# Tuning a minibinder against a Methanobacterium coil-containing protein

The target is a coil-containing protein from Methanobacterium, or possibly one domain of it. The binder is a 66-residue minibinder.

Target sequence: MVDVVNKIRILEELAKLGGEDEVFILTIDKLTRYKMDKLDEDLKEIEAQMRSFEEEYGLDSDEFILKFDKGETEDNIDFMEWASLYDMKKRIHNRLMLLEGA

Starting binder: MSAIEQFRELILSLSYSNAKELFRVFREQLERYAESPSPDALRPMSEDEIMAILREAYDRLQRAQQ

Structure prediction before any mutation:
């Protein structure tokens, strides 16, 4: 884990020296696909939990977050979790878009 | 910055796996707090009380990752 930043730097240097190598390109594609699959798995779990909150409270998540951000919801630990899941879904979606568009 | 804003920023600093574990510990501690003796068990929790519980949950998560 500590070496991930160093490994990224090594990959950047290798790309500068020989980024046309098929093995190198395929390896980068595999790492990218692996990361996207992990993010997709997380996103599916987050969406399932958010759907459970929507069903329980009878409120769409987009409507919920607007009320929550305004302080118009009652104090409830579920709402703190729901809002955090909403934030994390947005972050994961943005990361997936970056990986797909790169 | 409000306690809620601090909480949301903390969660966004974590992976989903770590955030899920933080929620589990945080919810467990809130339940213990609600069950403890209190002069006014019906009183809403203050921001300071919420942040103290969140801090303890975060500290437990950090210890578990060492």

The site is mostly helical. It mixes greasy target residues, including F68, I77, M80 and M88, with acidic ones such as E45, D69, D78, E81 and D87. All structures and binding effects here come from computation, not measurement. Each variant is built on the best design so far and compared with it.

## 1. F7M

F7, in the binder's first helix, rests against target M80. The predicted effect of F7M is to reduce binding. The variant has no reliable modelled pose, so its new contacts are unknown. A flexible methionine may support M80 less well than a flat ring does.

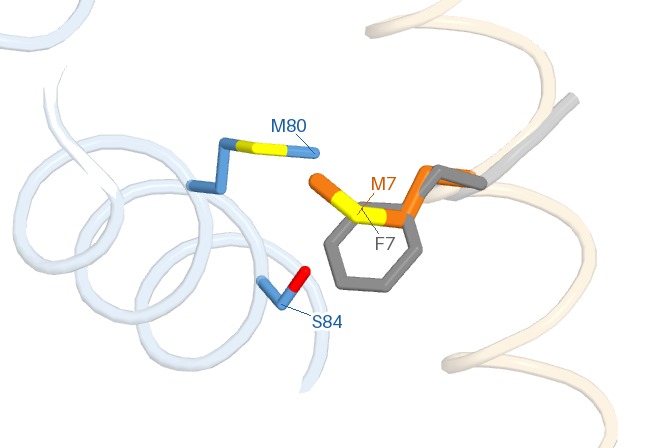
F7M overlaid on the earlier pose, with the old side chain gray, the new one orange, and target M80 and S84 blue. Dashes in these pictures mark polar contacts in a single prediction; the description keeps to bonds found in a majority of the models.

## 2. A19L

A19L enlarges a residue in the binder's second helix that touches target M88. The computed outcome for binding is a decline. No clear docking emerges, perhaps because leucine needs more room than M88 leaves.

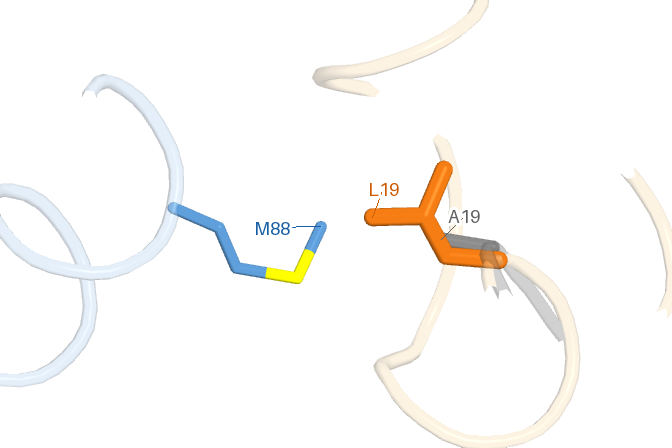
A19L overlaid on the earlier pose, beside target M88.

## 3. R27W

Binder R27, in the second helix, lies against target I77 and forms salt bridges with D78 and E81. Checked in silico, R27W looks like a downgrade. Its placement is uncertain, but tryptophan has no charge to offer the two acids, which probably matters.

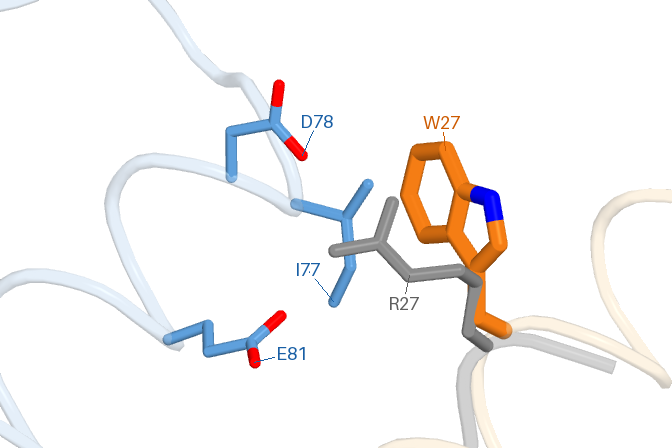
R27W on the earlier pose, with target I77, D78 and E81.

## 4. I4V, F7E and F26H

All three binder positions touch target M80. I4, in the first helix, also meets target F68, while F26, in the second, meets I77. Modelling suggests that with I4V, F7E and F26H the binder loses affinity, and it yields no trustworthy complex. Polar groups may suit this greasy patch poorly, though no single mutation can be blamed.

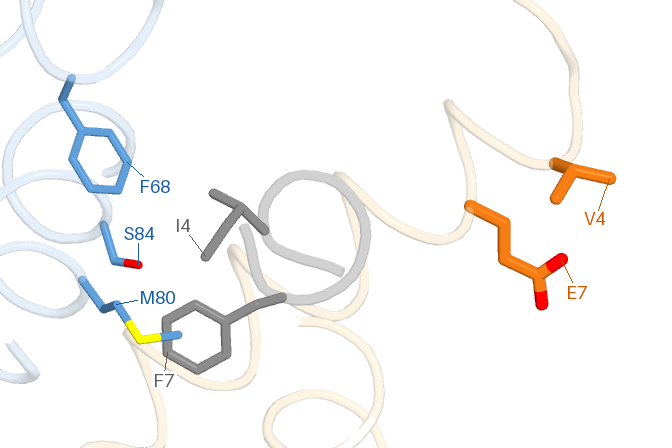
I4V and F7E on the earlier pose, near target F68, M80 and S84.

## 5. F23N

From the second helix, binder F23 covers target M80, E81 and S84. The F23N variant is predicted to bind less avidly than the best design so far. Its contacts are unresolved, but asparagine is plausibly too short and polar to cover that surface.

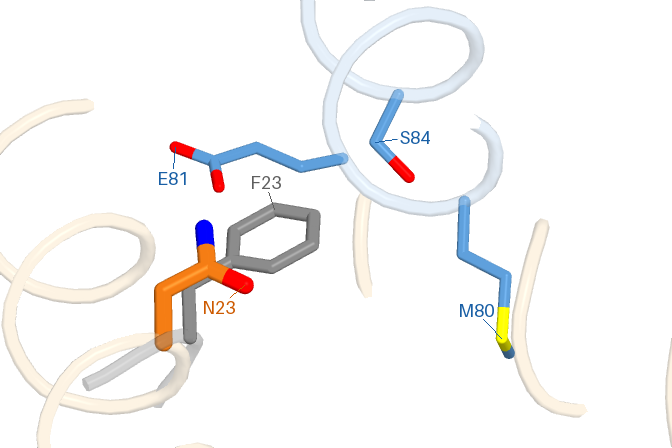
F23N on the earlier pose, with target M80, E81 and S84.

## 6. F7L, S15G and R27I

Binder F7 contacts target M80, loop residue S15 grazes M88 and R91, and R27 pairs with D78 and E81. What F7L, S15G and R27I do to predicted binding is reduce it. The model settles on no convincing arrangement. The lost ring, a looser loop and the missing charge could each contribute.

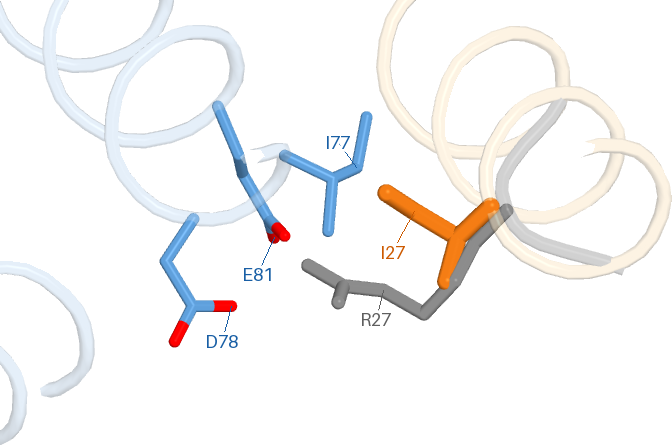
R27I on the earlier pose, facing target I77, D78 and E81.

## 7. Y16F, K20I and R27Y

Three mutations go into the binder's second helix: Y16F, K20I and R27Y. Y16 nestles among target D42, E45, I46 and M88 and hydrogen bonds to Q49. Binder K20 pairs with target E45, and R27 with D78 and E81.

The outcome is a decline in predicted binding, without a dependable pose. Removing a hydroxyl and two positive charges probably leaves the helix poorly matched to this acidic surface.

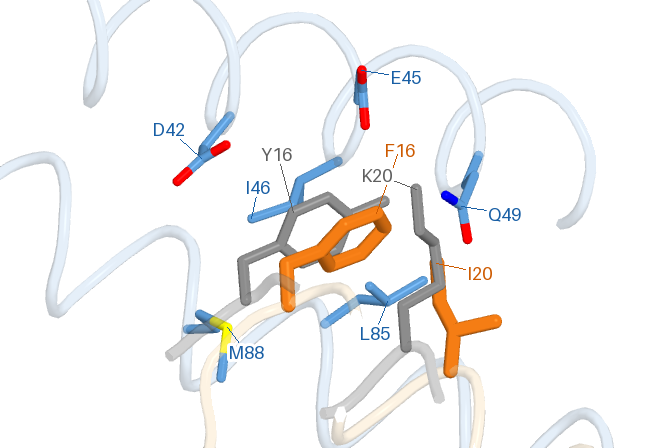
Y16F and K20I on the earlier pose, near target D42, E45, I46 and Q49.

## 8. Y16N

Y16N replaces the binder tyrosine that sits against target I46 and M88 and reaches Q49. In silico, it looks like a step down. The binder cannot be placed with confidence. Asparagine can hydrogen bond, but it likely lacks the reach and broad face of tyrosine.

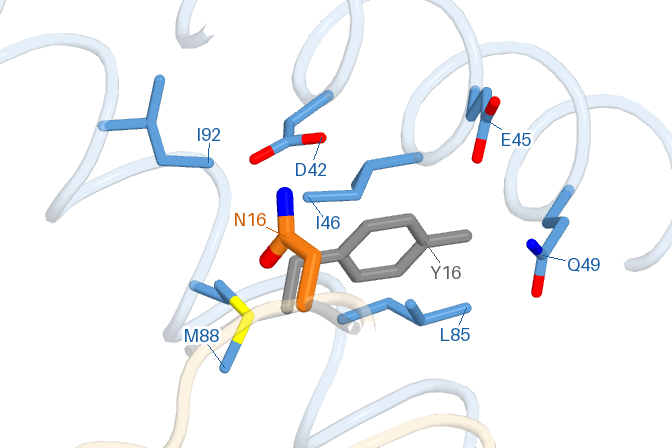
Y16N on the earlier pose, among target D42, E45, I46, Q49 and M88.

## 9. I11K

Binder I11, in the first helix, leans on target S84 and M88. Modelling suggests that I11K costs the binder affinity. The bound geometry is unclear, but burying a charge here may be costly even on an acid-rich target.

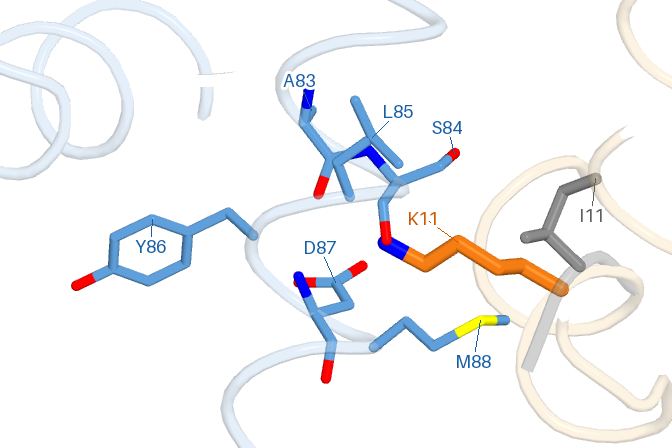
I11K on the earlier pose, beside the target stretch from A83 to M88.

## 10. I4L, L12R and R27N

Binder I4 touches target F68 and M80, and R27 bridges D78 and E81. L12, in the first helix, contacts target D87, M88 and R91, with a backbone hydrogen bond to R91. With I4L, L12R and R27N, the variant is expected to bind less avidly. There is no firm pose to inspect. Repulsion between the new arginine and target R91 is one possible cause, and the lost salt bridges are another.

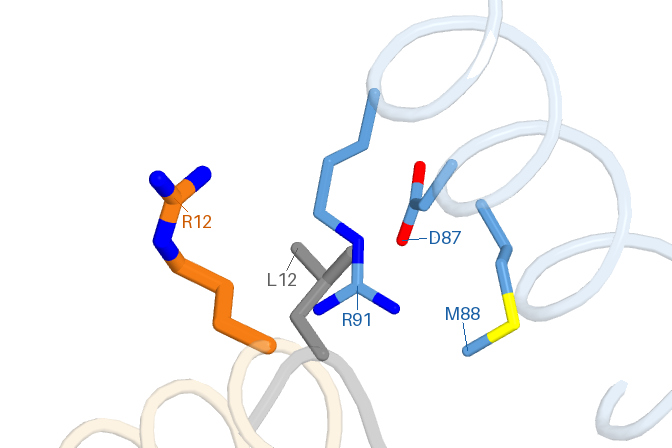
L12R on the earlier pose, with target D87, M88 and R91.

## 11. R8Y

Binder R8, in the first helix, lies against target F68 and forms salt bridges with D69 and D87. R8Y is predicted to reduce binding. Where the tyrosine sits is uncertain, but a neutral ring presumably cannot replace those charge pairs.

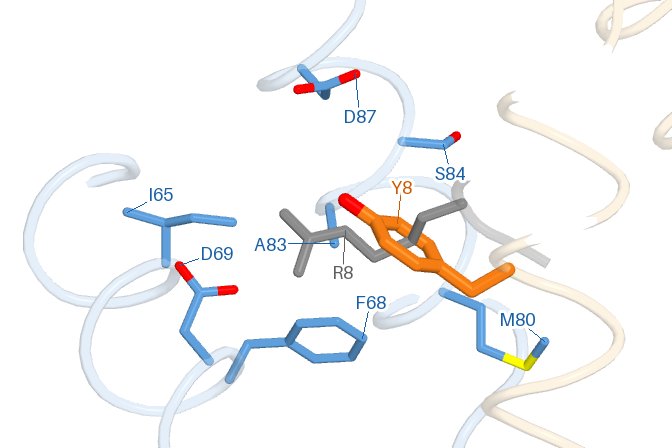
R8Y with target residues including F68, D69 and D87.

## 12. R8I, L14Q and F23Y

The binder receives R8I, L14Q and F23Y. R8 pairs with target D69 and D87, loop residue L14 makes a backbone hydrogen bond to R91, and F23 covers M80, E81 and S84. Computed binding declines, and no credible complex appears. Losing the arginine is a reasonable suspect given R8Y, though it is not isolated here. The starting sequence remains the best design so far.

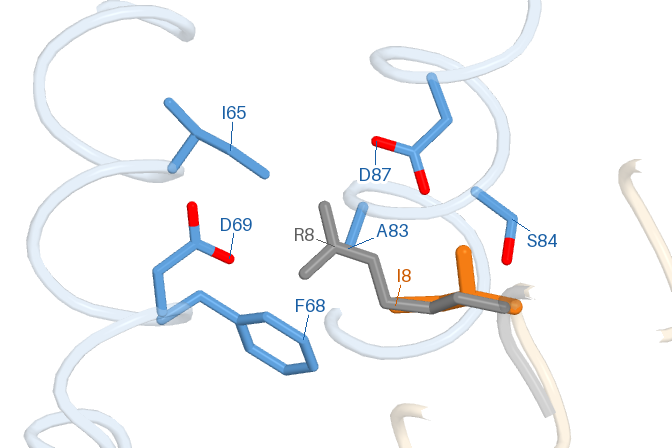
R8I on the earlier pose, near target F68, D69 and D87.

## 13. L12N, F23M and E35G

Binder L12 touches target D87, M88 and R91, and F23 touches M80, E81 and S84. E35, in a binder loop, has no lasting contact with the target. Checked in silico, L12N, F23M and E35G together look like a large upgrade, and all three are carried forward.

N12 hydrogen bonds to target D87 and keeps the backbone bond to R91, while M23 rests on E81. Elsewhere, binder I4 picks up target D75, and binder loop residue P39 meets N76 and forms a backbone-to-backbone hydrogen bond with I77. An amide may suit D87 better than leucine does, and glycine may let the loop settle against the target. The credit belongs to the set.

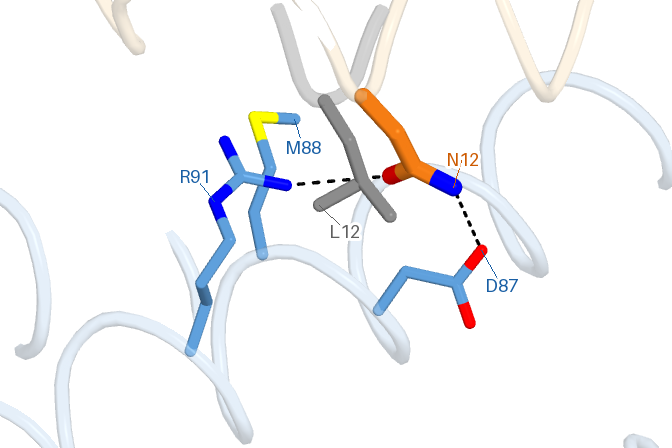
L12N with target D87, M88 and R91.

## 14. R8T, A19L and D40R

Binder R8 bridges target D69 and D87, and A19 touches M88. D40, in a binder loop, hydrogen bonds to target N76 and sits near the like-charged E74. Modelling suggests that with R8T, A19L and D40R the binder loses a great deal of affinity.

No reliable pose results. Reversing the charge near E74 looks sensible on paper, but any benefit may be swamped, since A19L and an earlier replacement of R8 each fare worse alone.

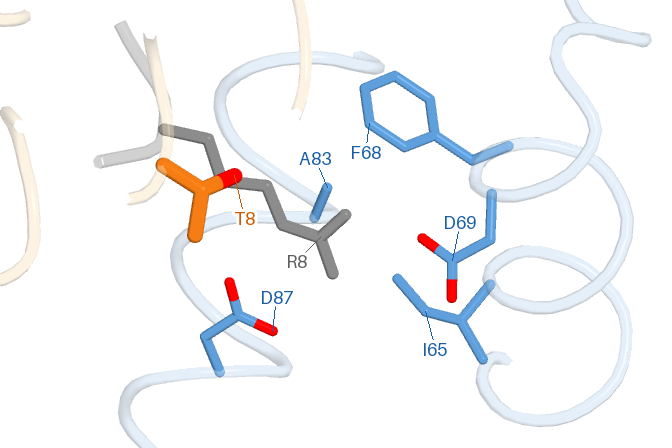
R8T on the earlier pose, beside target F68, D69 and D87.

## 15. I11L, M23H and R27F

Binder I11 contacts target S84, M23 contacts E81, and R27 lies on I77 while pairing with D78 and E81. The variant with I11L, M23H and R27F is predicted to bind far less avidly. Its interface is unresolved. As with R27W, a ring displaces a useful charge, though altered packing at the other two positions could also matter.

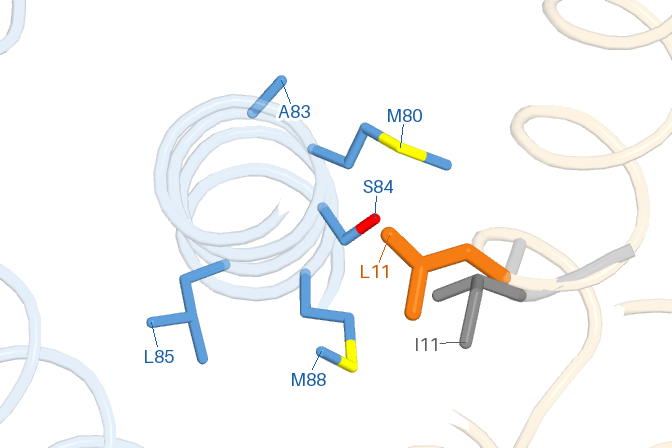
I11L on the earlier pose, near target M80, S84 and M88.

## 16. I4T

Binder I4 now touches target D75 and M80. What I4T does to predicted binding is improve it, making this the best design so far.

T4 rests against target F68, while binder F7 gains contact with E81 and M23 with L85. The smaller side chain may let both helices seat a little differently. No hydrogen bond from T4 to the target appears, so the hydroxyl's role is unclear.

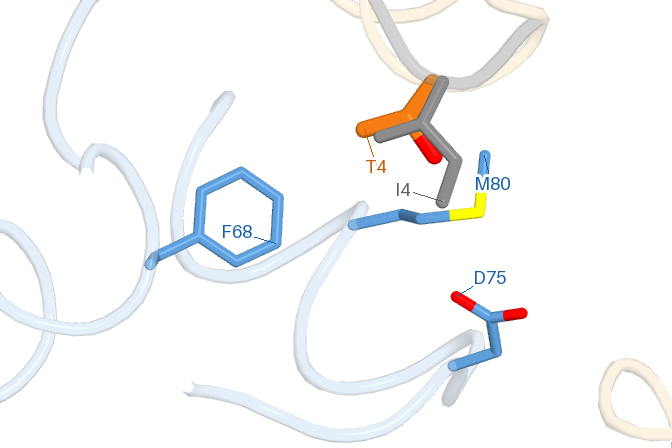
I4T with target F68, D75 and M80.

## 17. F7N, R27S and L42K

The mutations are F7N, R27S and L42K. Binder F7 covers target M80 and E81, R27 bridges D78 and E81, and loop residue L42 tucks against D75, N76, I77 and M80. The computed outcome is a steep decline, with no well-defined docking. The likely cost is the combined loss of the salt bridges and the hydrophobic cover around M80.

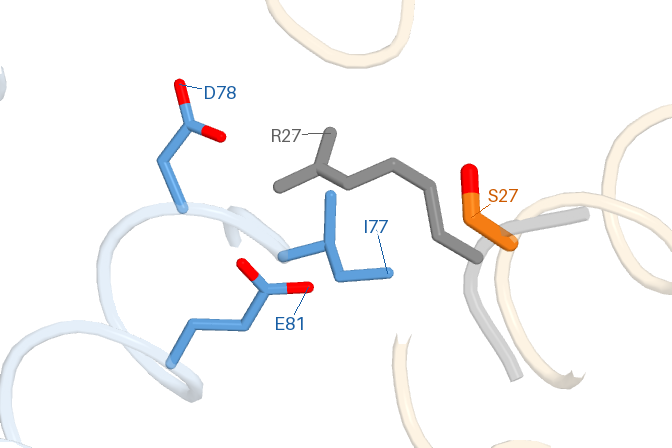
R27S on the earlier pose, with target I77, D78 and E81.

## 18. K20R

Binder K20 forms a salt bridge with target E45, and K20R preserves its charge. In silico, the swap looks like a downgrade.

R20 only brushes target E45 and Q49. Binder I11 gains contact with target M88, but F7 loses E81. Charge alone seems insufficient here, and lysine's length and compact tip may fit E45 better.

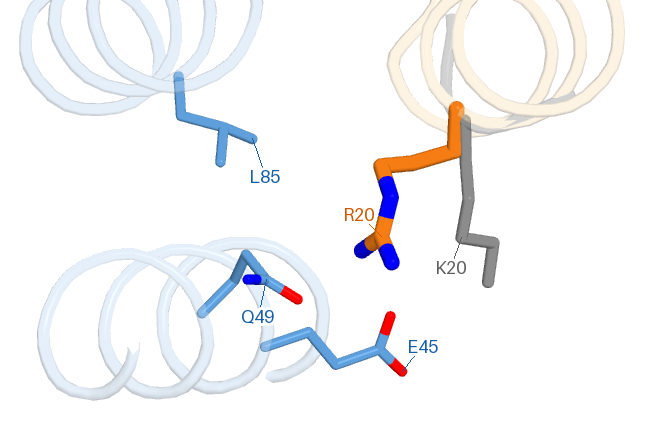
K20R with target E45, Q49 and L85.

## 19. F7L, Y16V and L42F

Binder F7 touches target M80 and E81, and L42 touches D75, N76, I77 and M80. Binder Y16 sits among target D42, E45, I46 and M88, hydrogen bonding to E45 and Q49. Modelling suggests that F7L, Y16V and L42F bring a large loss of affinity.

F42 keeps the same target partners, and L7 keeps only M80. V16 touches target D42 and I92 but loses the tyrosine's hydrogen bonds. Binder I11 gains target M88, and N12 gains a backbone bond to R91. Position 16 changes most, making it a plausible but unproven cause.

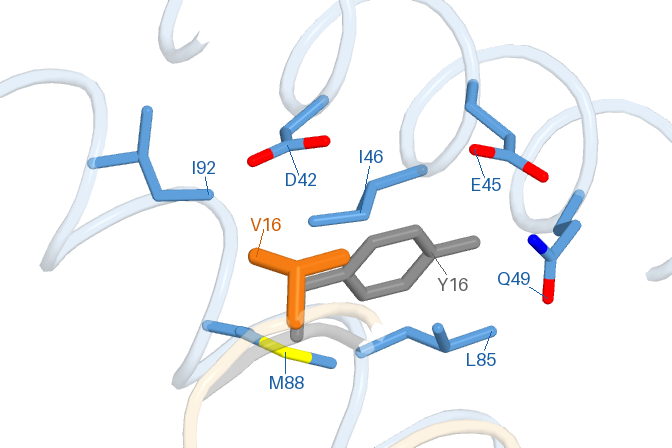
Y16V among target D42, E45, I46, Q49, M88 and I92.

## The final design

The best design overall is variant 16, which carries I4T, L12N, F23M and E35G. It is predicted to bind far better than the start, and its interface is modelled with confidence.

Final binder: MSATEQFRELINSLSYSNAKELMRVFREQLERYAGSPSPDALRPMSEDEIMAILREAYDRLQRAQQ

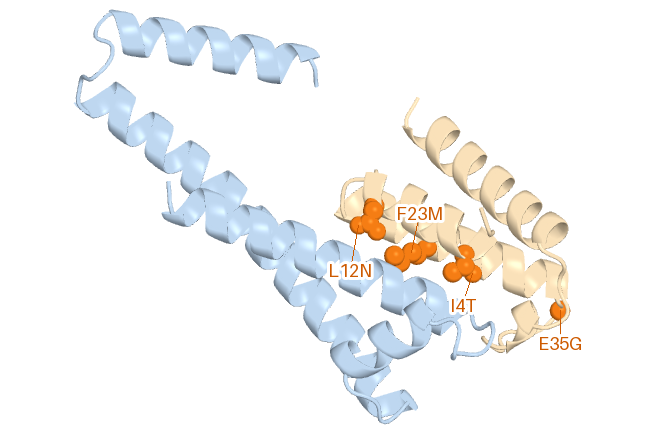
The final complex, with the target pale blue, the binder pale orange and side chains that differ from the start as orange spheres.

## What this target wants

The predictions favor positive side chains placed to meet the target's acids: binder R8 for D69 and D87, K20 for E45, and R27 for D78 and E81. They also favor hydrophobic cover over target I77 and M80, supplied by binder F7, F26, L30 and L42, with I11 against S84. Near target M88, they prefer a small residue at binder position 19 and a tyrosine at 16 that both packs and hydrogen bonds.

Threonine is favored over isoleucine at binder position 4. N12, M23 and G35 are supported as a group, and in the final model the binder's P39, D40, L42 and R43 engage the target from E74 to D78.

The predictions argue against neutralizing the salt bridges, putting a charge at binder position 11, crowding position 19, or shrinking 16 or 23 to asparagine. Even mild swaps deserve caution, as F7M and K20R both lower predicted binding.